Nanobody design against a Lactococcus fucosyltransferase

The target is an alpha-1,2-fucosyltransferase from Lactococcus lactis subsp. cremoris, possibly a single domain of it. The site is a largely hydrophobic helical surface, rich in aromatic side chains and bordered by loops.

Target sequence: MQAELQATFSPREGLLEQNKEFYRKIQESQSICITIRRGDYLSTENRQSFFQCDESYFIKGIEILKSKIGNPVFFFFCDDLEYAKQFAEDVMTEEDNFMVEKEGNPVWEKLRLMSACKHYIIANSTFSWWCQFLSANPQKIVVGPKNWYPKDSINKNNALVQSDWIQL

Starting nanobody: QVQLQESGGGLVQAGGSLRLSCKASGISLDDAAMTWYRQAPGKERELVALITDTGRANTVDSVKGRFTISRDNVQNTVYLEMNNLKPEDTAVYYCNAFDLYTEERYWGQGTQVTVSS

A model of the two together, with the target as the first chain:
């Protein structure tokens, strides 16, 4: 059962059917990937990381990119889709264009979809960092956390935060 | 049991070249995103290069144009081709596998690269 289902949704078979229009919209628009990591916020250590990319961080990033990018479309990715849907409803207006990823996307499909976006508001997670890193858009704008870790000494040696990012 | 075995490190003169290898067992490169990290004395481990299960790759700006990540799925091995090496490239280099199905992460033991001026 599981092996057969994995073969049906395998990355080696290309884009999943459920994402055909979602992917097309990513490619045809000024797509902005917004990555929210909820799993990391539930442990004690991850709660400290939550202060780096809280809701205020994402709201500020959205407003900044709306001012810099004409006709943006925001694409929400999250390990908790019910949270992502609620957050998007709370912060997006009727004048904003956004989409939330569908259920059932395995990690390899999320990698394909997220890394195809043109601009990024990332979480302080390795996976979201990879997705902006893999983007082919030479004019990408990335909003990222000013401090990747809660402790200042670790942040001083941190090569993850890039100088050309909008750092919040 | 997943294991990653780095090799190819050593002592080299500035301007020289090395090729690091990371042989994976217990995980297929078709199922993983593979990264090279490095850690210089007194510094945090930092990402150097990434290659995905489909072969998409990138390197960080500090090594762009000098380092190339590649893979050989028949040998189940990832490579880091390092050219025009500089003393600041001196570090222990680590291979990392991220299993795209289980979301587990695995580290190798590291291989030392020392670049003398």
């Amino acid at each position: 059962m599981q092996a057969e289902l994995q073969a049906t949704f395998s990355p080696r078979e290309g884009l999943l059917e459920q994402n055909k229009e979602f992917y097309r919209k990513i490619q045809e628009s000024q797509s902005i990937c917004i990555t929210i990591r909820r799993g990391d916020y539930l442990s004690t250590e991850n709660r400290q990381s939550f202060f780096q990319c809280d809701e205020s961080y994402f709201i500020k990033g959205i407003e900044i990119l709306k001012s810099k990018i004409g006709n943006p479309v925001f694409f929400f990715f999250c390990d908790d889709l019910e949270y992502a849907k609620q957050f998007a409803e709370d912060v997006m207006t009727e004048e904003d264009n956004f989409m939330v990823e569908k259920e059932g996307n395995p990690v390899w499909e999320k990698l394909r979809l997220m890394s195809a976006c043109k601009h990024y508001i990332i979480a302080n997670s390795t996976f979201s960092w990879w997705c902006q890193f893999l983007s082919a858009n030479p004019q990408k704008i990335v909003v990222g956390p000013k401090n990747w870790y809660p402790k200042d000494s670790i942040n001083k040696n941190n090569a993850l935060v890039q100088s050309d990012w909008i750092q919040l | 049991q997943v294991q990653l075995q780095e090799s190819g490190g050593g002592l080299v003169q500035a301007g020289g070249s090395l090729r690091l290898s990371c042989k994976a067992s217990g995980i297929s490169l078709d199922d993983a995103a593979m990264t090279w990290y490095r850690q210089a004395p007194g510094k945090e481990r930092e990402l150097v290069a990434l290659i995905t299960d489909t072969g998409r790759a990138n390197t960080v700006d500090s090594v762009k144009g000098r380092f190339t990540i590649s893979r050989d799925n028949v040998q189940n091995t990832v490579y880091l081709e390092m050219n025009n090496l500089k003393p600041e490239d001196t570090a222990v280099y680590y291979c990392n596998a991220f299993d795209l199905y289980t979301e587990e992460r695995y580290w190798g033991q590291g291989t030392q690269v020392t670049v003398s001026s």

Numbering is sequential along each chain. All structures and binding effects here are computed rather than measured, and may be mistaken. Each trial modifies the parent sequence, the best design so far, and is compared with it.

Trial 1 puts glutamate in place of both Phe98 and Tyr101 in the binder's CDR3. Phe98 rests on the target's Val107 and Trp130, and Tyr101 on its Trp108. The variant is predicted to bind far more weakly and has no reliable pose. Charge probably substitutes poorly for a ring on this nonpolar surface, though either change could be responsible.

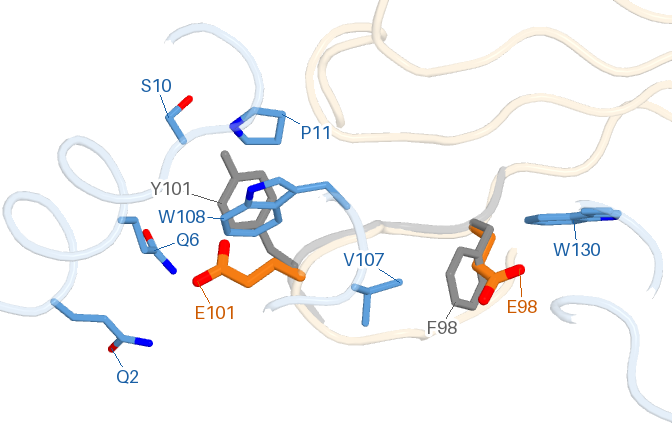
Glutamates at 98 and 101 near target Val107, Trp108 and Trp130, with old side chains gray, new ones orange and target residues blue. Dashes in these pictures mark polar contacts in a single prediction; only those that persist from model to model count as bonds in the text.

Trial 2 uses glutamate in place of Asp31, serine in place of Thr35, threonine in place of Asp53 and proline in place of Phe98. On the target, Asp31 pairs with Arg12, Thr35 and Phe98 meet Trp130, and Asp53 grazes Trp108 and Leu111. The set is predicted to weaken binding greatly, leaving the placement uncertain. Proline removes a ring and constrains the backbone, making it a plausible cause.

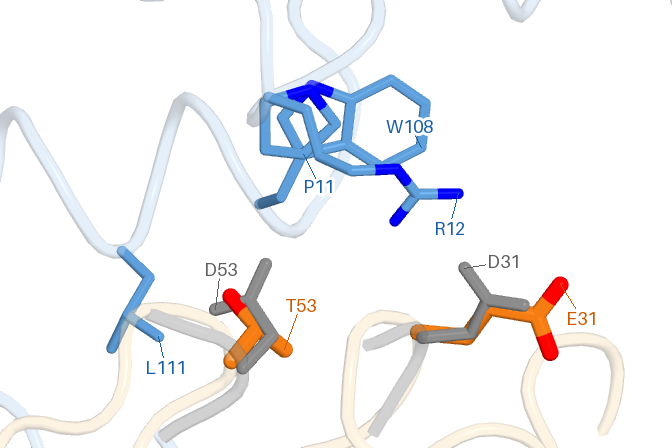
Thr53 and Glu31 with target Arg12, Trp108 and Leu111.

Trial 3 has tyrosine in place of CDR1's Asp31, the salt-bridge partner of target Arg12, and glutamine in place of CDR3's Arg105, which skims target Thr126. This design is predicted to bind more tightly and becomes the parent sequence. In a shifted pose, Tyr31 hydrogen-bonds to Arg12 while the binder's Asp30 takes over the salt bridge. Gln105 packs against Thr126 and hydrogen-bonds to it. These polar contacts may outweigh some packing lost elsewhere.

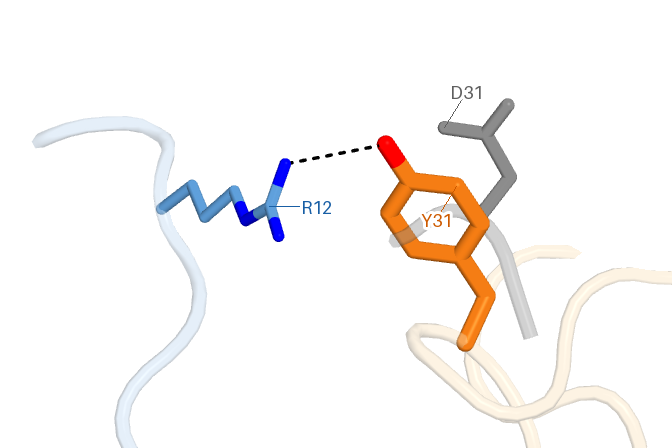
Tyrosine in place of Asp31 beside target Arg12.

Trial 4 introduces leucine in place of Ala33, tryptophan in place of Thr54, arginine in place of Asn58 and aspartate in place of Tyr101. On the target, Ala33 meets Trp130, Thr54 brushes Thr8, Asn58 lies on Phe133, and Tyr101 contacts Pro11, Trp108 and the Arg12 backbone. Together they are predicted to strengthen binding, and all are carried forward.

The pose shifts again. Leu33 stays on Trp130, Trp54 covers target Ser10, Leu111 and Arg112, and Arg58 lies along Phe133 and Leu134 to hydrogen-bond with the target's Ser135 backbone. Asp101 replaces Asp30 as the partner of Arg12, and the binder's framework Tyr37 gains a hydrogen bond to Trp130. Broader hydrophobic coverage probably helps, but no single change can be credited.

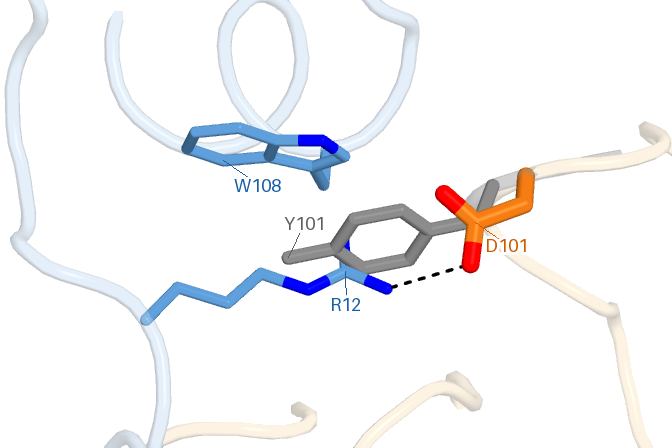
Aspartate in place of Tyr101 near target Arg12 and Trp108.

Trial 5 tests serine in place of Thr59, which grazes target Phe133, and tryptophan in place of Leu100, which sits on target Trp108 and Leu111. The pair is predicted to weaken binding sharply. The nanobody docks differently, with Trp100 against target Ile59, Lys60 and Glu63 and no lasting contact for Ser59. The indole may not fit the space that leucine fills.

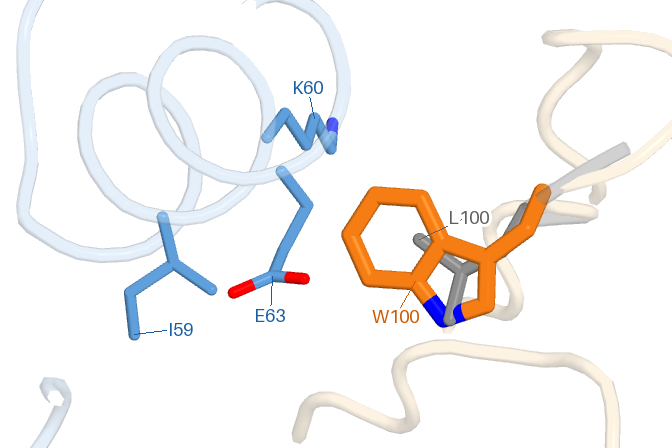
Tryptophan in place of Leu100 with target Ile59, Lys60 and Glu63.

Trial 6 brings aspartate in place of Thr35, glutamate in place of Asn96 and leucine in place of Phe98. The first two old residues lie at the edge of target Trp130, while Phe98 nestles among target Val107, Phe127 and Trp130. The result is predicted to bind much more weakly, with no dependable pose. Burying acids beside Trp130 is probably costly, and leucine may underfill the aromatic cluster.

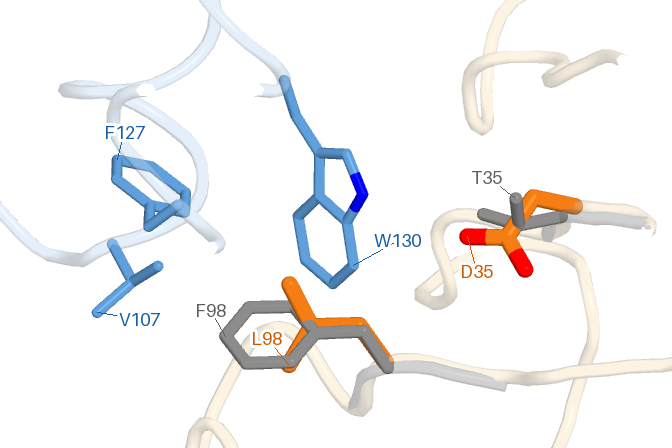
Leu98 and Asp35 near target Val107, Phe127 and Trp130.

Trial 7 combines phenylalanine in place of Leu33 and tyrosine in place of Phe98, both neighbors of target Trp130, with threonine in place of Trp54 and asparagine in place of Arg58. Trp54 covers the target's Leu111 and Arg112, and Arg58 its Phe133 and Leu134. The combination is predicted to weaken binding severely, and no clear complex emerges. It may crowd the center while giving up coverage at the edges.

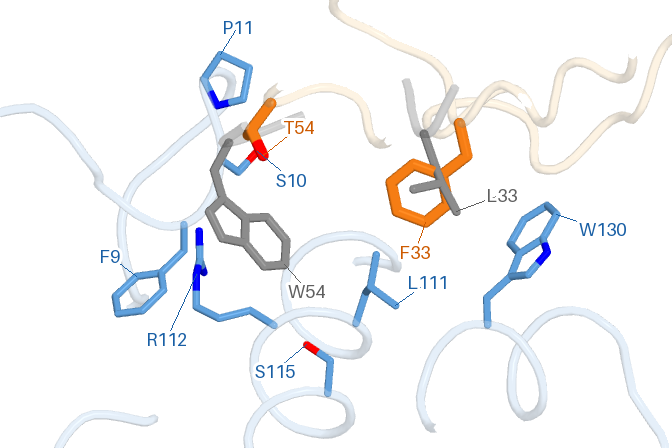
Thr54 and Phe33 with target Leu111, Arg112 and Trp130.

Trial 8 sets asparagine in place of Asp53, aspartate in place of Gly55, alanine in place of Thr59 and leucine in place of Gln105. Asp53 forms a salt bridge with target Arg112, while the others lightly touch, in order, target Phe9, Phe133, and Thr126 with Trp130. This variant is predicted to bind far more weakly. The pose shifts, and Asn53 and Asp55 both engage target Arg12, which loses the binder's Tyr31 and Asp101. Leu100 also leaves target Leu111. Moving the acid may pull CDR2 out of register.

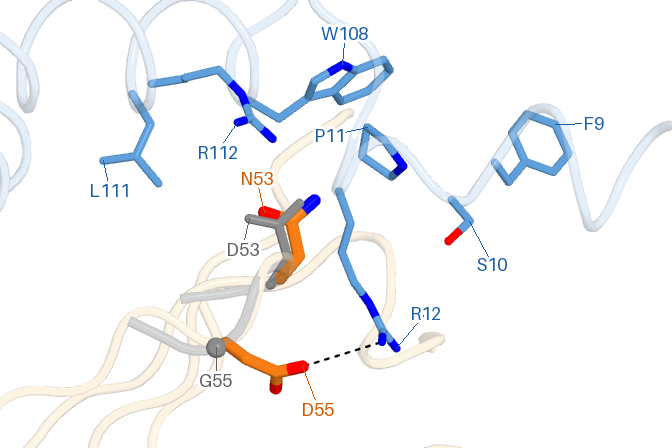
Asn53 and Asp55 among target Phe9, Arg12 and Arg112.

Trial 9 alters CDR1, with tryptophan in place of Tyr31, which leans on target Arg12, and phenylalanine in place of Leu33, over target Trp130. These changes are predicted to weaken binding greatly and give no trustworthy pose. Both add bulk, so crowding is a possible cause.

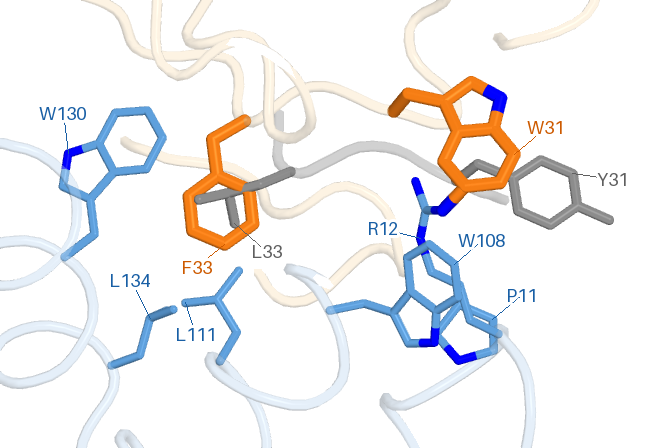
Phe33 and Trp31 near target Pro11, Arg12 and Trp130.

Trial 10 takes isoleucine in place of Tyr31, against target Arg12, and threonine in place of Gly55, just within reach of target Phe9. The design is predicted to bind much more weakly, and its orientation is unresolved. Isoleucine lacks a flat face to lay against the target's loop, and threonine may strain a CDR2 turn that glycine accommodates.

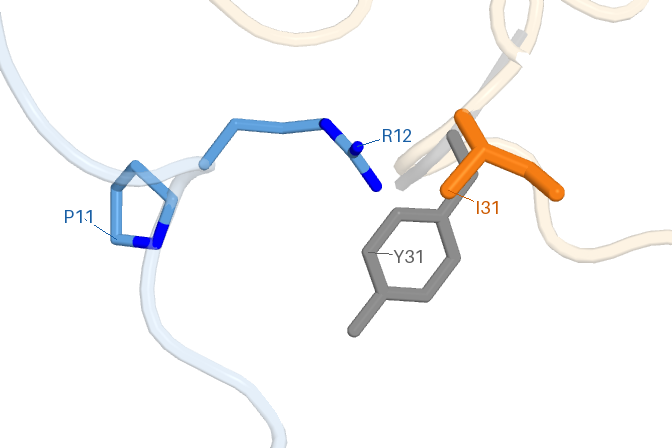
Isoleucine in place of Tyr31 beside target Pro11 and Arg12.

Trial 11 puts tyrosine in place of Leu33, valine in place of Leu50, asparagine in place of Asp53 and asparagine in place of Phe98. Leu33, Leu50 and Phe98 surround target Trp130, with Leu50 also reaching target Phe133 and Leu134. Asp53 pairs with target Arg112. The set is predicted to weaken binding sharply, without a settled pose. It likely disrupts both the hydrophobic core and the ion pair.

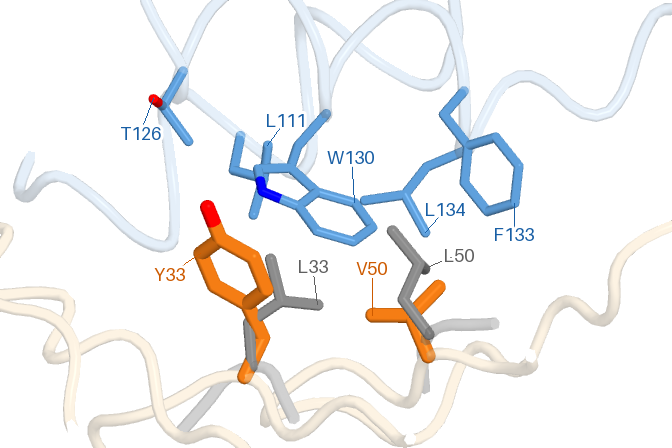
Val50 and Tyr33 with target Trp130, Phe133 and Leu134.

Trial 12 uses tyrosine in place of Asp53, isoleucine in place of Trp54 and valine in place of Phe98. The first two old residues engage target Arg112, and the third sits among target Val107, Phe127 and Trp130. The variant is predicted to bind far more weakly and cannot be placed with confidence. Losing the charge and both large rings probably leaves too little to anchor it.

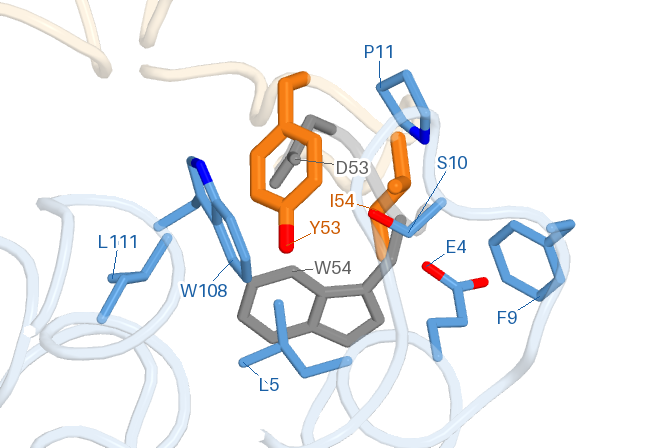
Tyr53 and Ile54 near target Ser10, Trp108 and Leu111.

Trial 13 has isoleucine in place of Thr35, tyrosine in place of Asp53, phenylalanine in place of Arg56 and alanine in place of Glu103. On the target, Thr35 grazes Trp130, Asp53 pairs with Arg112, Arg56 hydrogen-bonds to the Leu134 backbone, and Glu103 rests on Val107. These changes are predicted to weaken binding greatly. Ile35 packs against Trp130, and Tyr53 contacts target Arg12, Trp108 and Arg112, but Phe56 only packs against Leu134 and Ala103 has no stable partner. The new contacts apparently fail to repay the lost salt bridge and backbone hydrogen bond.

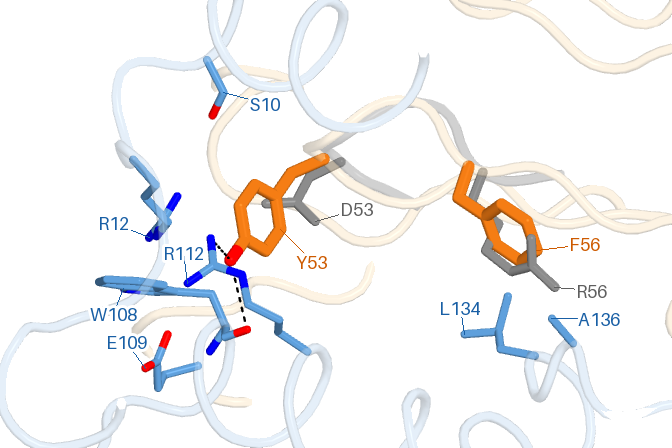
Tyr53 and Phe56 with target Trp108, Arg112 and Leu134.

Trial 14 alters CDR2, with alanine in place of Thr52, lysine in place of Arg56 and methionine in place of Thr59. Thr52 and Arg56 both lie on target Leu134, with Arg56 also bonding to its backbone, and Thr59 skims target Phe133. The trio is predicted to strengthen binding and enters the parent sequence. Lys56 keeps the hydrogen bond, while Ala52 and Met59 make only slight contact. The binder's Arg58 now reaches target Ala136, but also approaches the like-charged target Lys140. The contacts do not clearly explain the gain.

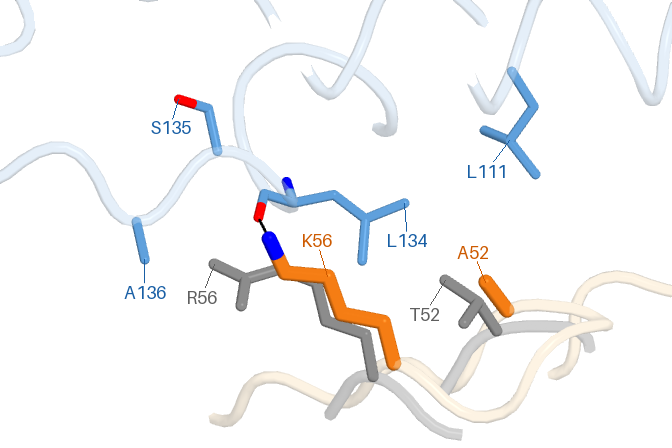
Lys56 and Ala52 near target Leu111, Leu134 and Ala136.

Trial 15 tests leucine in place of Tyr31, which now rests on target Pro11, and alanine in place of Leu100, on target Trp108 and Leu111. This design is predicted to bind much more weakly. It adopts a different pose in which neither new residue holds a contact, suggesting that the old side chains help position the nanobody.

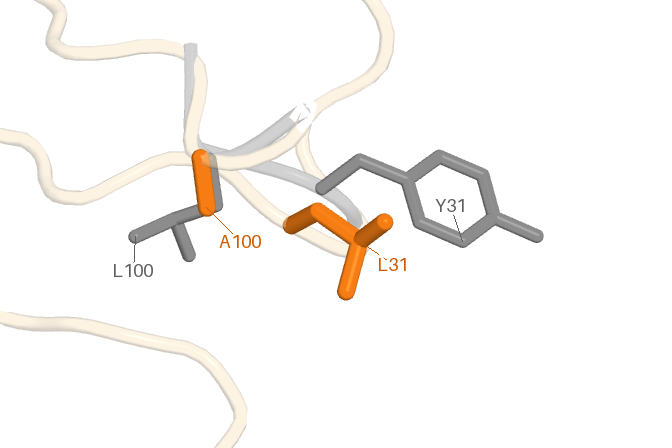
Ala100 and Leu31, with no target residue near enough to draw.

Trial 16 introduces valine in place of Leu33, phenylalanine in place of Leu100 and glutamine in place of Glu103. Leu33 spans target Leu111 and Trp130, Leu100 spans target Trp108 and Leu111, and Glu103 meets target Val107. The changes are predicted to weaken binding severely, leaving no convincing pose. Although the core stays hydrophobic, its shape may no longer match the target.

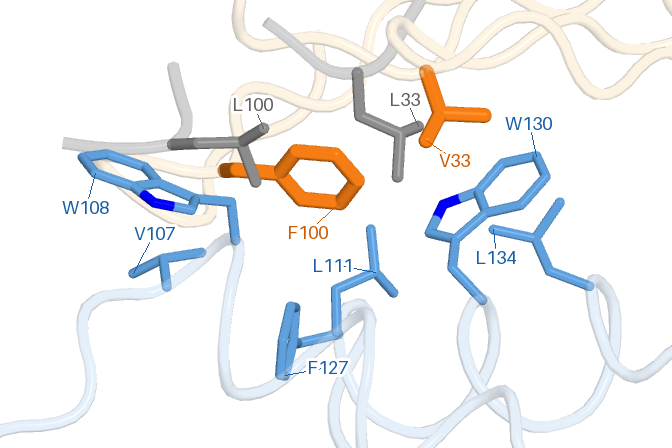
Phe100 and Val33 with target Trp108, Leu111 and Trp130.

The best design overall comes from trial 14 and includes the changes of trials 3 and 4. It is predicted to bind far more tightly than the starting nanobody, with a confidently modelled interface.

Final sequence: QVQLQESGGGLVQAGGSLRLSCKASGISLDYALMTWYRQAPGKERELVALIADWGKARMVDSVKGRFTISRDNVQNTVYLEMNNLKPEDTAVYYCNAFDLDTEEQYWGQGTQVTVSS

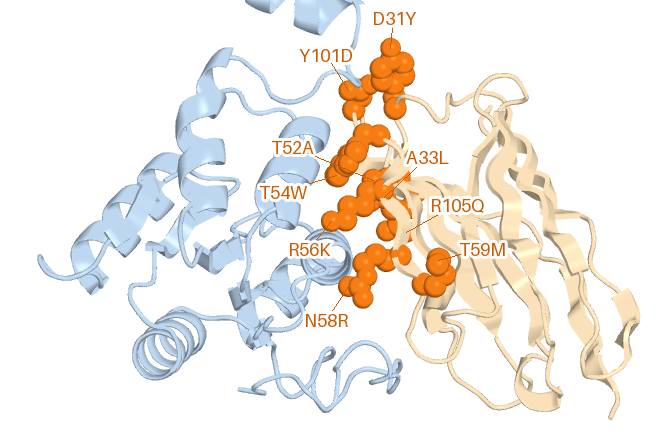
The final complex, with the target pale blue, the binder pale orange and side chains that differ from the start as orange spheres.

The predictions favor a closely fitted hydrophobic core, with the binder's Phe98 among target Val107, Phe127 and Trp130, and leucines at 33, 50 and 100 covering target Trp108, Leu111, Trp130 and Phe133. Framework Tyr37, Leu47 and Val60 extend this surface. At the rim, they favor tyrosine at 31 by target Pro11, aspartate at 53 and tryptophan at 54 against target Arg112, and long basic side chains at 56 and 58 that hydrogen-bond to the backbone around target Leu134. Asp101's salt bridge to target Arg12 seems less central, as it is not among the final contacts.

The predictions argue against replacing Phe98, making Leu33 or Leu100 larger or smaller, adding acids beside target Trp130, and removing the charge at 53. Because every trial combines changes, these preferences are inferred from patterns across variants, and none is established for a single position.